What makes a nanobody bind a YkuS family protein better? Questions and answers on one design run

The target is a YkuS family protein from Clostridium, and the sequence shown may be only one domain of it: MKKVAVEKGLKDVEQYLSEQGYSVQEFERNSIENASFYNGFDAVVVTGQSINVMGYEDTKTKIPQIVAEGLTAQEIGRQIDSKMTK

The binder is a nanobody of 118 residues, and this is the starting design: QVKLEESGGGLVQAGGSLRLSCAASGSTSSISFMGWFRQAPGKEREFVADILLKLDRPYYADSVKGRFTIYRDNYKNTVYLQMNSLKPEDTAVYYCNAFVSDTVTDYWGQGTQVTVSS

Folding the sequences together gives this model.
């Protein structure tokens, strides 16, 4: 089962992804400041453009990070599915 | 209801460049993402890059970051993939993809061959 971390405040996204068969865990924004946070997940969904402050492009985790702003739940689900390691 | 036509593939030496083009026709105003996947012989199709059309926001696979650039023509439903510093590992059939979120539907082009010789 693929595990997805979803930032608090995205209840519709959490519900949709659960319905699509993902294991969804809610997290607080400050959790993504720690690079080890990503080790437990196959993808991460964040609310806004704050993802650029963390610098996690320097890690070897290779998990997709999806910004929810401007996207429907279906678009978020598609982005996760297309970008996960199969 | 969406048709995709790729072009720009070919044979190139390692270190060289190619630009792929994908033109969309049909119900193009409904497209959320356009992008590229690739498939090498004996391997699964893998994600390369896409662009969220309404925000002009690109996303890249780790294997191509810094070498490939995806962008679109503002006046046409055409998306480009500029591929620089090409490596033999980039050899694959490249497929254009478009996603329509209203119908949760993916559309695919027929593919264009990219071959990188050492």

Q: Where does the nanobody sit? A: In the model, it covers a helix face of the target formed by Gln74, Glu75, Arg78, Gln79, Ser82 and Lys83, along with Val67 on a strand and Lys62, Glu69, Gly70 and Leu71 in loops. The site is rich in charge, with Leu71 and Val67 as its greasy spots. All three of the binder's CDR loops take part, and a few framework residues help.

Q: How are the mutants judged? A: Structures and outcomes alike are computed, not measured: the effect of each replacement is inferred from how a structure prediction model rates the interface. Whether any of these designs really binds is unknown. Each mutant is compared with the parent, the best design so far.

1. Q: What happens when Arg57 in the binder's CDR2 and Asp106 in its CDR3 are replaced together, as R57S/D106Q? A: The double mutant is predicted to bind worse, so the parent stays. In the parent, the Arg57 side chain hydrogen-bonds to the backbone of the target's Val67 and rests against that residue, while Asp106 forms a salt bridge with the target's Arg78. The model cannot place either new side chain reliably. Glutamine has no charge to offer Arg78, which may contribute, but the two replacements are not separated here.

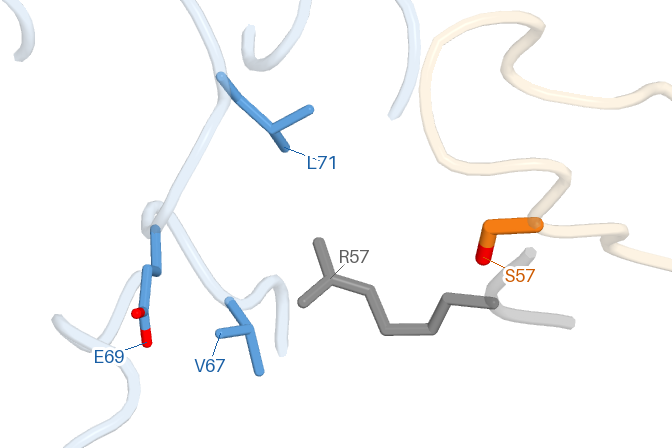
Close-up of R57S, with the old side chain in gray, the new one in orange and the target's Val67, Glu69 and Leu71 in blue. Each close-up shows one of several predicted models, with close polar atoms joined by dashes; only those that persist from model to model count as bonds in the text.

2. Q: Asp50, in CDR2, faces the target's Gln79 and Lys83. What does D50S do? A: Predicted affinity is about unchanged, and the parent is kept. Asp50 hydrogen-bonds to Gln79 and forms a salt bridge with Lys83; Ser50 holds no lasting contact with the target. The whole pose shifts: the binder's Phe33 now reaches Arg78 and Tyr59 reaches Gln79, while Phe47, Arg57 and Asp62 each lose a contact. Perhaps these gains and losses roughly cancel.

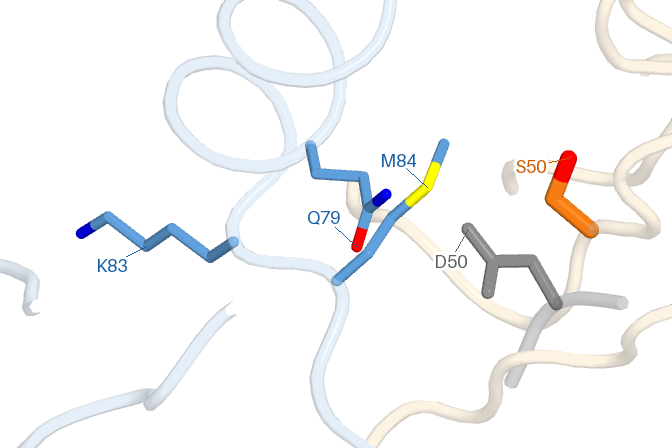
Close-up of D50S, with the target's Gln79, Lys83 and Met84.

3. Q: Can CDR2 take a larger side chain at Leu52 while CDR3 gives up a polar one at Asn97, as in L52F/N97L? A: This mutant is disfavored by the calculation, and the parent remains. Leu52 lies against the target's Leu71, and Asn97 hydrogen-bonds to Arg78. Neither new residue has a dependable modelled position. Leucine cannot replace asparagine's hydrogen bond, a likely handicap, though the share of each replacement is unknown.

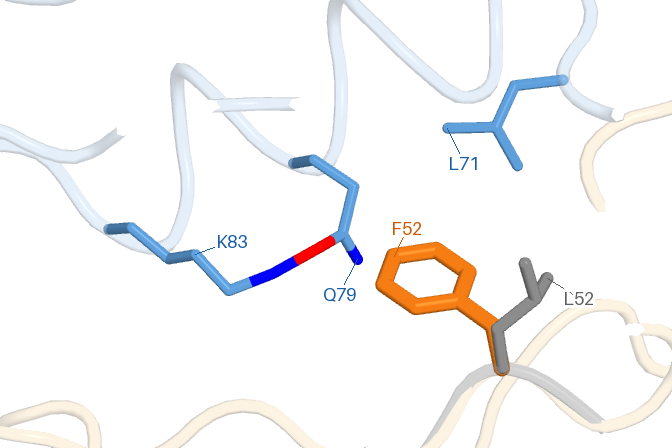
Close-up of L52F laid onto the earlier design's pose, with the target's Leu71, Gln79 and Lys83.

4. Q: What if Arg57 in CDR2 becomes acidic and Phe99 in CDR3 becomes polar, as R57E/F99Q? A: Predicted binding is much weaker, and the parent is not replaced. Arg57 holds the backbone of the target's Val67, and Phe99 lies over Glu75 and Arg78. The model is unsure where either new side chain goes. Glutamine lacks the aromatic surface of phenylalanine, which may matter, but the pair was changed together and the loss cannot be assigned.

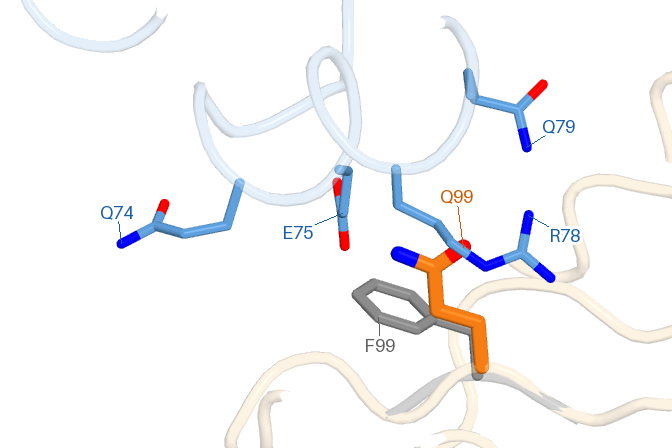
Close-up of F99Q laid onto the earlier design's pose, with the target's Gln74, Glu75, Arg78 and Gln79.

5. Q: What does reversing the charge at CDR2 position 50 do, in D50R? A: The mutant is predicted to bind far worse, and the parent stands. Asp50 pairs with the target's Lys83 and hydrogen-bonds to Gln79, whereas the placement of Arg50 is uncertain. The probable reason is charge: a positive side chain replaces the negative one that suited Lys83.

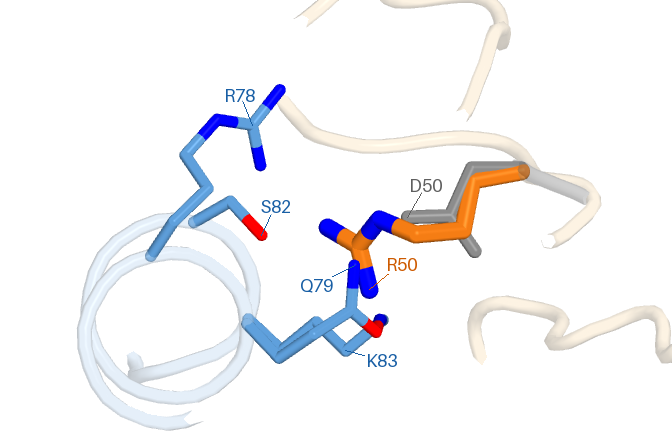
Close-up of D50R laid onto the earlier design's pose, with the target's Arg78, Gln79, Ser82 and Lys83.

6. Q: Do larger aromatic side chains help in CDR1 and CDR2, as in F33W/D50Y? A: The calculation strongly disfavors this mutant, and the parent carries on. Phe33 already touches the target's Leu71, Glu75 and Gln79, and Asp50 holds Gln79 and Lys83. No reliable contacts can be read for Trp33 or Tyr50. Tyrosine lacks the negative charge that pairs with Lys83 and is much bulkier than aspartate, which may be part of the trouble; what Trp33 does alone is not shown.

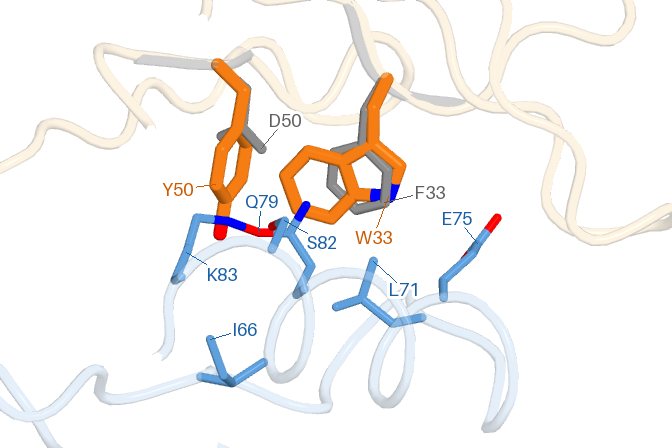
Close-up of D50Y and F33W laid onto the earlier design's pose, with the target's Ile66, Leu71, Glu75, Gln79, Ser82 and Lys83.

7. Q: Leu55, in CDR2, lies near a target loop. What does the polar replacement L55N do? A: Predicted affinity stays about the same, and the parent is retained. Leu55 only grazes the target's Glu69 and Gly70, and Asn55 makes no lasting contact. With so little contact at stake, a small effect is unsurprising.

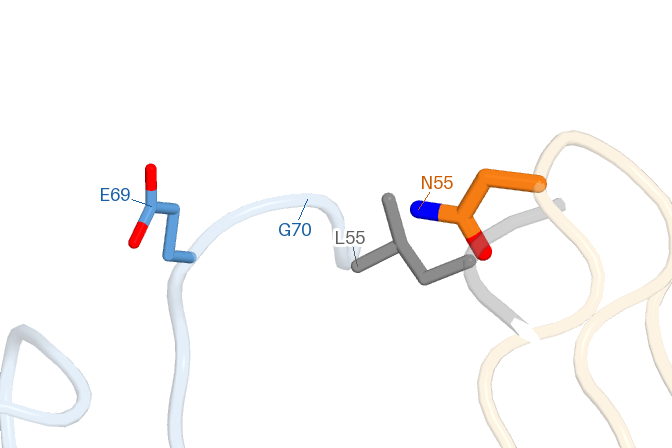
Close-up of L55N, with the target's Glu69 and Gly70.

8. Q: What if position 50 becomes greasy, as in D50L? A: This replacement is predicted to weaken binding greatly, leaving the parent in place. It puts at risk Asp50's hydrogen bond to the target's Gln79 and its salt bridge with Lys83, and the model gives Leu50 no trustworthy position. Leucine is nonpolar and larger than the serine tolerated here earlier, so it probably suits these polar neighbors poorly.

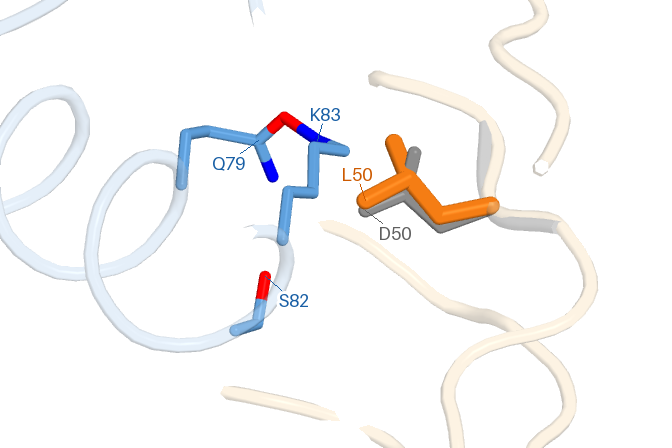
Close-up of D50L laid onto the earlier design's pose, with the target's Gln79, Ser82 and Lys83.

9. Q: Arg57 is now changed alone, to a nonpolar side chain. How does R57I fare? A: Predicted binding is far weaker, and the parent holds its place. Arg57 both hydrogen-bonds to the backbone of the target's Val67 and rests against it. Ile57 has no confidently modelled contacts. Its side chain cannot form a hydrogen bond, which plausibly explains the loss.

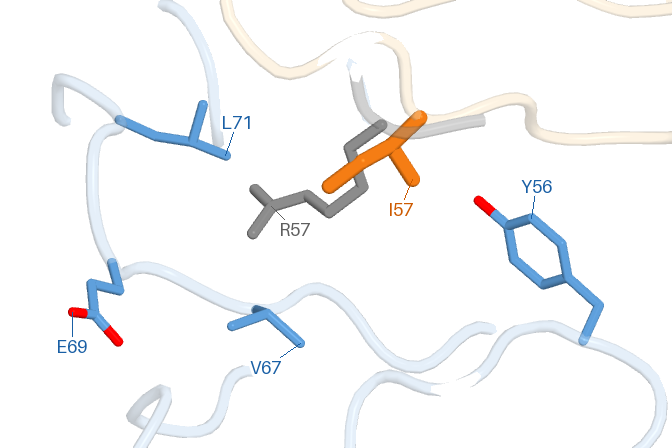
Close-up of R57I, with the target's Tyr56, Val67, Glu69 and Leu71.

10. Q: What does CDR3 lose when Asp106 has its side chain removed, in D106G? A: The mutant is predicted to bind worse, so the parent continues. Asp106 lies against the target's Arg78 and forms a salt bridge with it. The arrangement around Gly106 is not reliably predicted, but glycine has no side chain to carry a charge, and losing that partner for Arg78 is the likely cause.

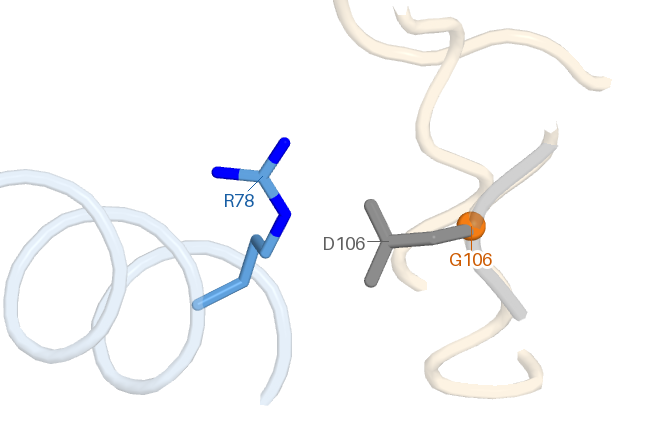
Close-up of D106G laid onto the earlier design's pose, with the target's Arg78.

11. Q: Could a large aromatic side chain do the work of Arg57, as in R57W? A: By the calculation, it binds far worse, and the parent is unchanged. Arg57's hold on the target's Val67 is not reliably replaced, since the model cannot settle Trp57. Tryptophan is bulky and uncharged, so it is probably a poor stand-in for a long, flexible, charged side chain.

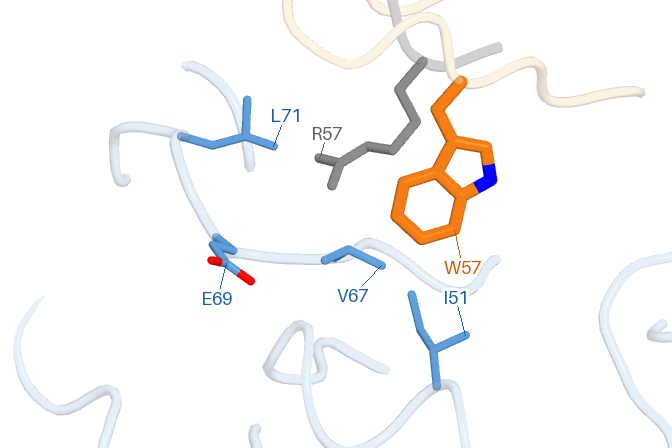
Close-up of R57W, with the target's Ile51, Val67, Glu69 and Leu71.

12. Q: Phe99, in CDR3, covers the target's Glu75 and Arg78. What does the larger aromatic of F99W do? A: This mutant is predicted to bind better and becomes the new parent. Trp99 keeps Glu75 and Arg78 and also covers Gln74. Elsewhere, the binder's Asp62 loses Lys62, and Ser101 loses its hydrogen bond and packing with Glu75. The wider aromatic surface probably outweighs these losses.

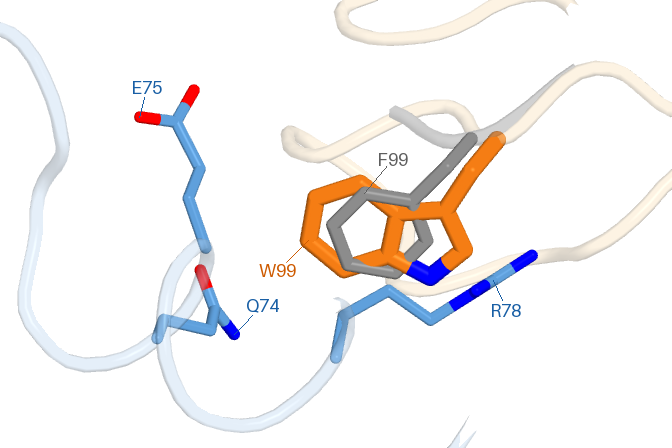
Close-up of F99W, with the target's Gln74, Glu75 and Arg78.

13. Q: What follows when CDR2 gains an acid and CDR3 a proline, in Y59D/V104P? A: Predicted affinity increases, and this mutant is the next parent. Tyr59 hydrogen-bonds to the backbone of the target's Gln65 and lies against Lys83; Asp59 instead forms a salt bridge with Lys83. Pro104 settles on Gln74, which Val104 only grazed, and Asp62 regains Lys62. Opposite charges at Lys83 may well help, but the two replacements are not tested apart.

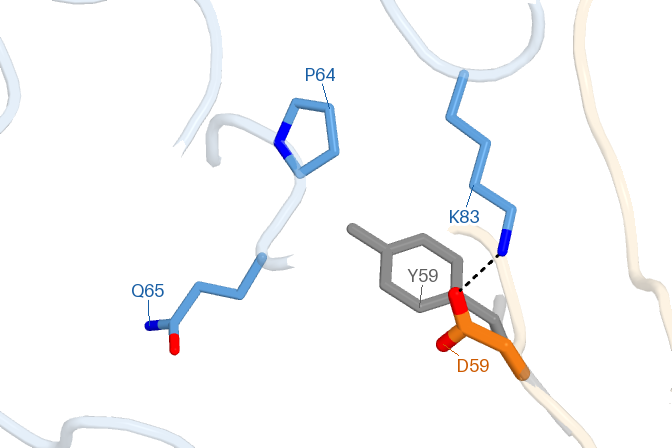
Close-up of Y59D, with the target's Pro64, Gln65 and Lys83.

14. Q: Ser101, in CDR3, has only a marginal contact with the target's Gln74. Does S101G matter? A: It does in the model: predicted binding is much weaker, and the parent stays. Gly101 has the same slight contact with Gln74, so position 101 itself explains nothing. The visible losses are elsewhere: Asp50 lets go of Gln79 and Lys83, and Asp62 of Lys62. Losing Asp50's charge pairing may account for part of the drop.

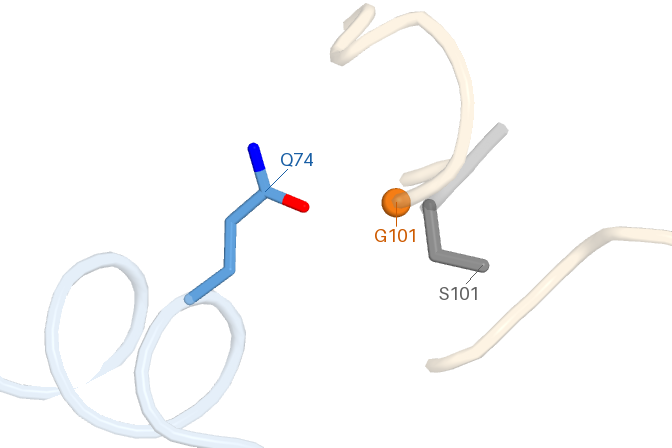
Close-up of S101G, with the target's Gln74.

15. Q: Leu52 in CDR2 is now exchanged for a side chain of equal size but different shape. What does L52I do? A: It is favored by the calculation and becomes the parent. Ile52 rests on the target's Leu71 just as Leu52 did. Around it, Phe33 trades Leu71 for Arg78, Leu55 gains Gly70, and Pro104 loses Gln74. These contacts do not clearly explain the gain.

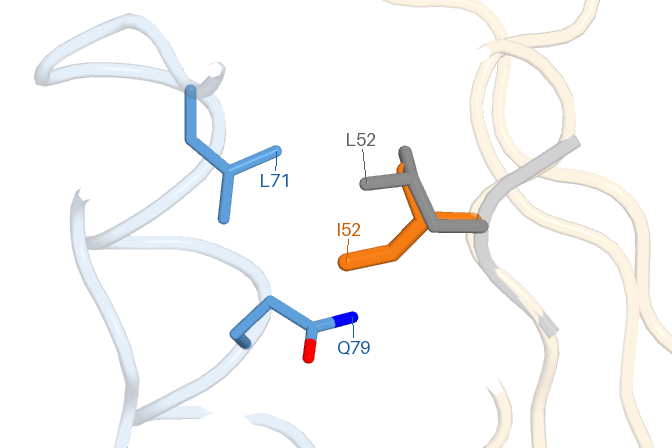
Close-up of L52I, with the target's Leu71 and Gln79.

16. Q: Is there room for slightly longer side chains in CDR1 and CDR2, as in S32T/D50E? A: Predicted binding is weaker, and the parent is kept. Thr32 makes fuller contact with the target's Glu75 than Ser32 did. Glu50 keeps the hydrogen bond to Gln79 but pairs with Arg78 instead of Lys83, and the backbone of Ser101 gains a hydrogen bond to Gln74. The contacts alone do not explain the weaker result, nor do they show which replacement is responsible.

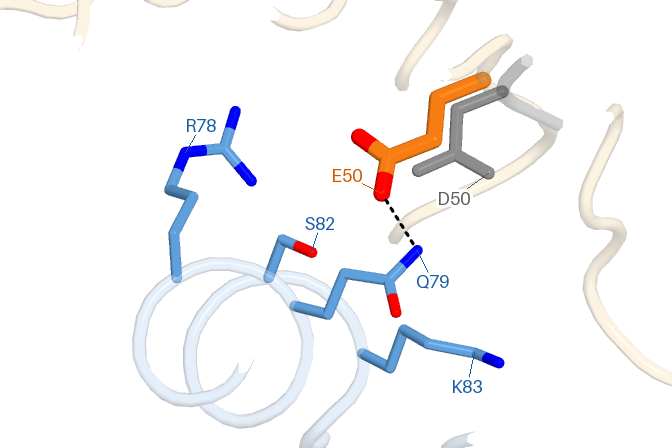
Close-up of D50E, with the target's Arg78, Gln79, Ser82 and Lys83.

Q: Which design is best overall? A: The L52I mutant, which also carries F99W and Y59D/V104P, is predicted to bind far better than the starting design: QVKLEESGGGLVQAGGSLRLSCAASGSTSSISFMGWFRQAPGKEREFVADIILKLDRPDYADSVKGRFTIYRDNYKNTVYLQMNSLKPEDTAVYYCNAWVSDTPTDYWGQGTQVTVSS

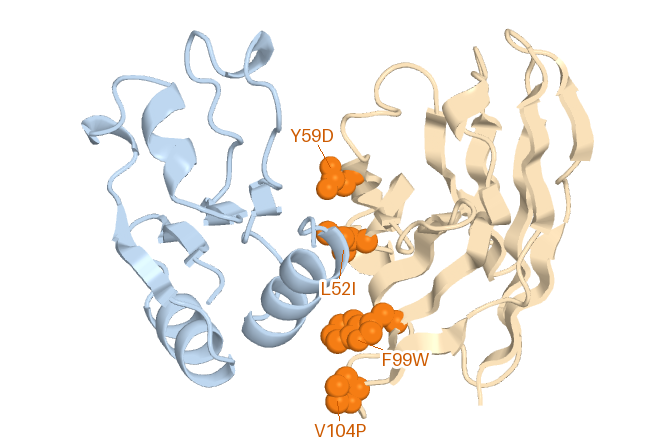
The whole final complex, with the target in pale blue, the binder in pale orange and the side chains that differ from the start as orange spheres.

Q: What does this target want from a binder? A: The predictions favor charges that answer the target's own. At position 50, aspartate serves Gln79 and Lys83 well; serine is tolerated in the first parent, arginine and leucine are strongly disfavored, and tyrosine and glutamate do poorly in company with other replacements. An acid at 59 also seems to suit Lys83, though it arrived with Pro104. Asp106 pairs with Arg78 and is worth keeping.

Position 57 calls for arginine, which grips the backbone of Val67: isoleucine and tryptophan each fail alone, and serine and glutamate fail in pairs. Position 99 favors a broad aromatic, with tryptophan ahead of phenylalanine, over Gln74, Glu75 and Arg78. Position 52 wants a compact greasy side chain on Leu71, with isoleucine ahead of leucine; phenylalanine was tried only alongside N97L, so its own effect is open. Ser101 is best left alone even though its direct contact is slight, while position 55 seemed forgiving when tested. Above all, the predictions advise against placing positive charge or greasy bulk at position 50, or giving up Arg57.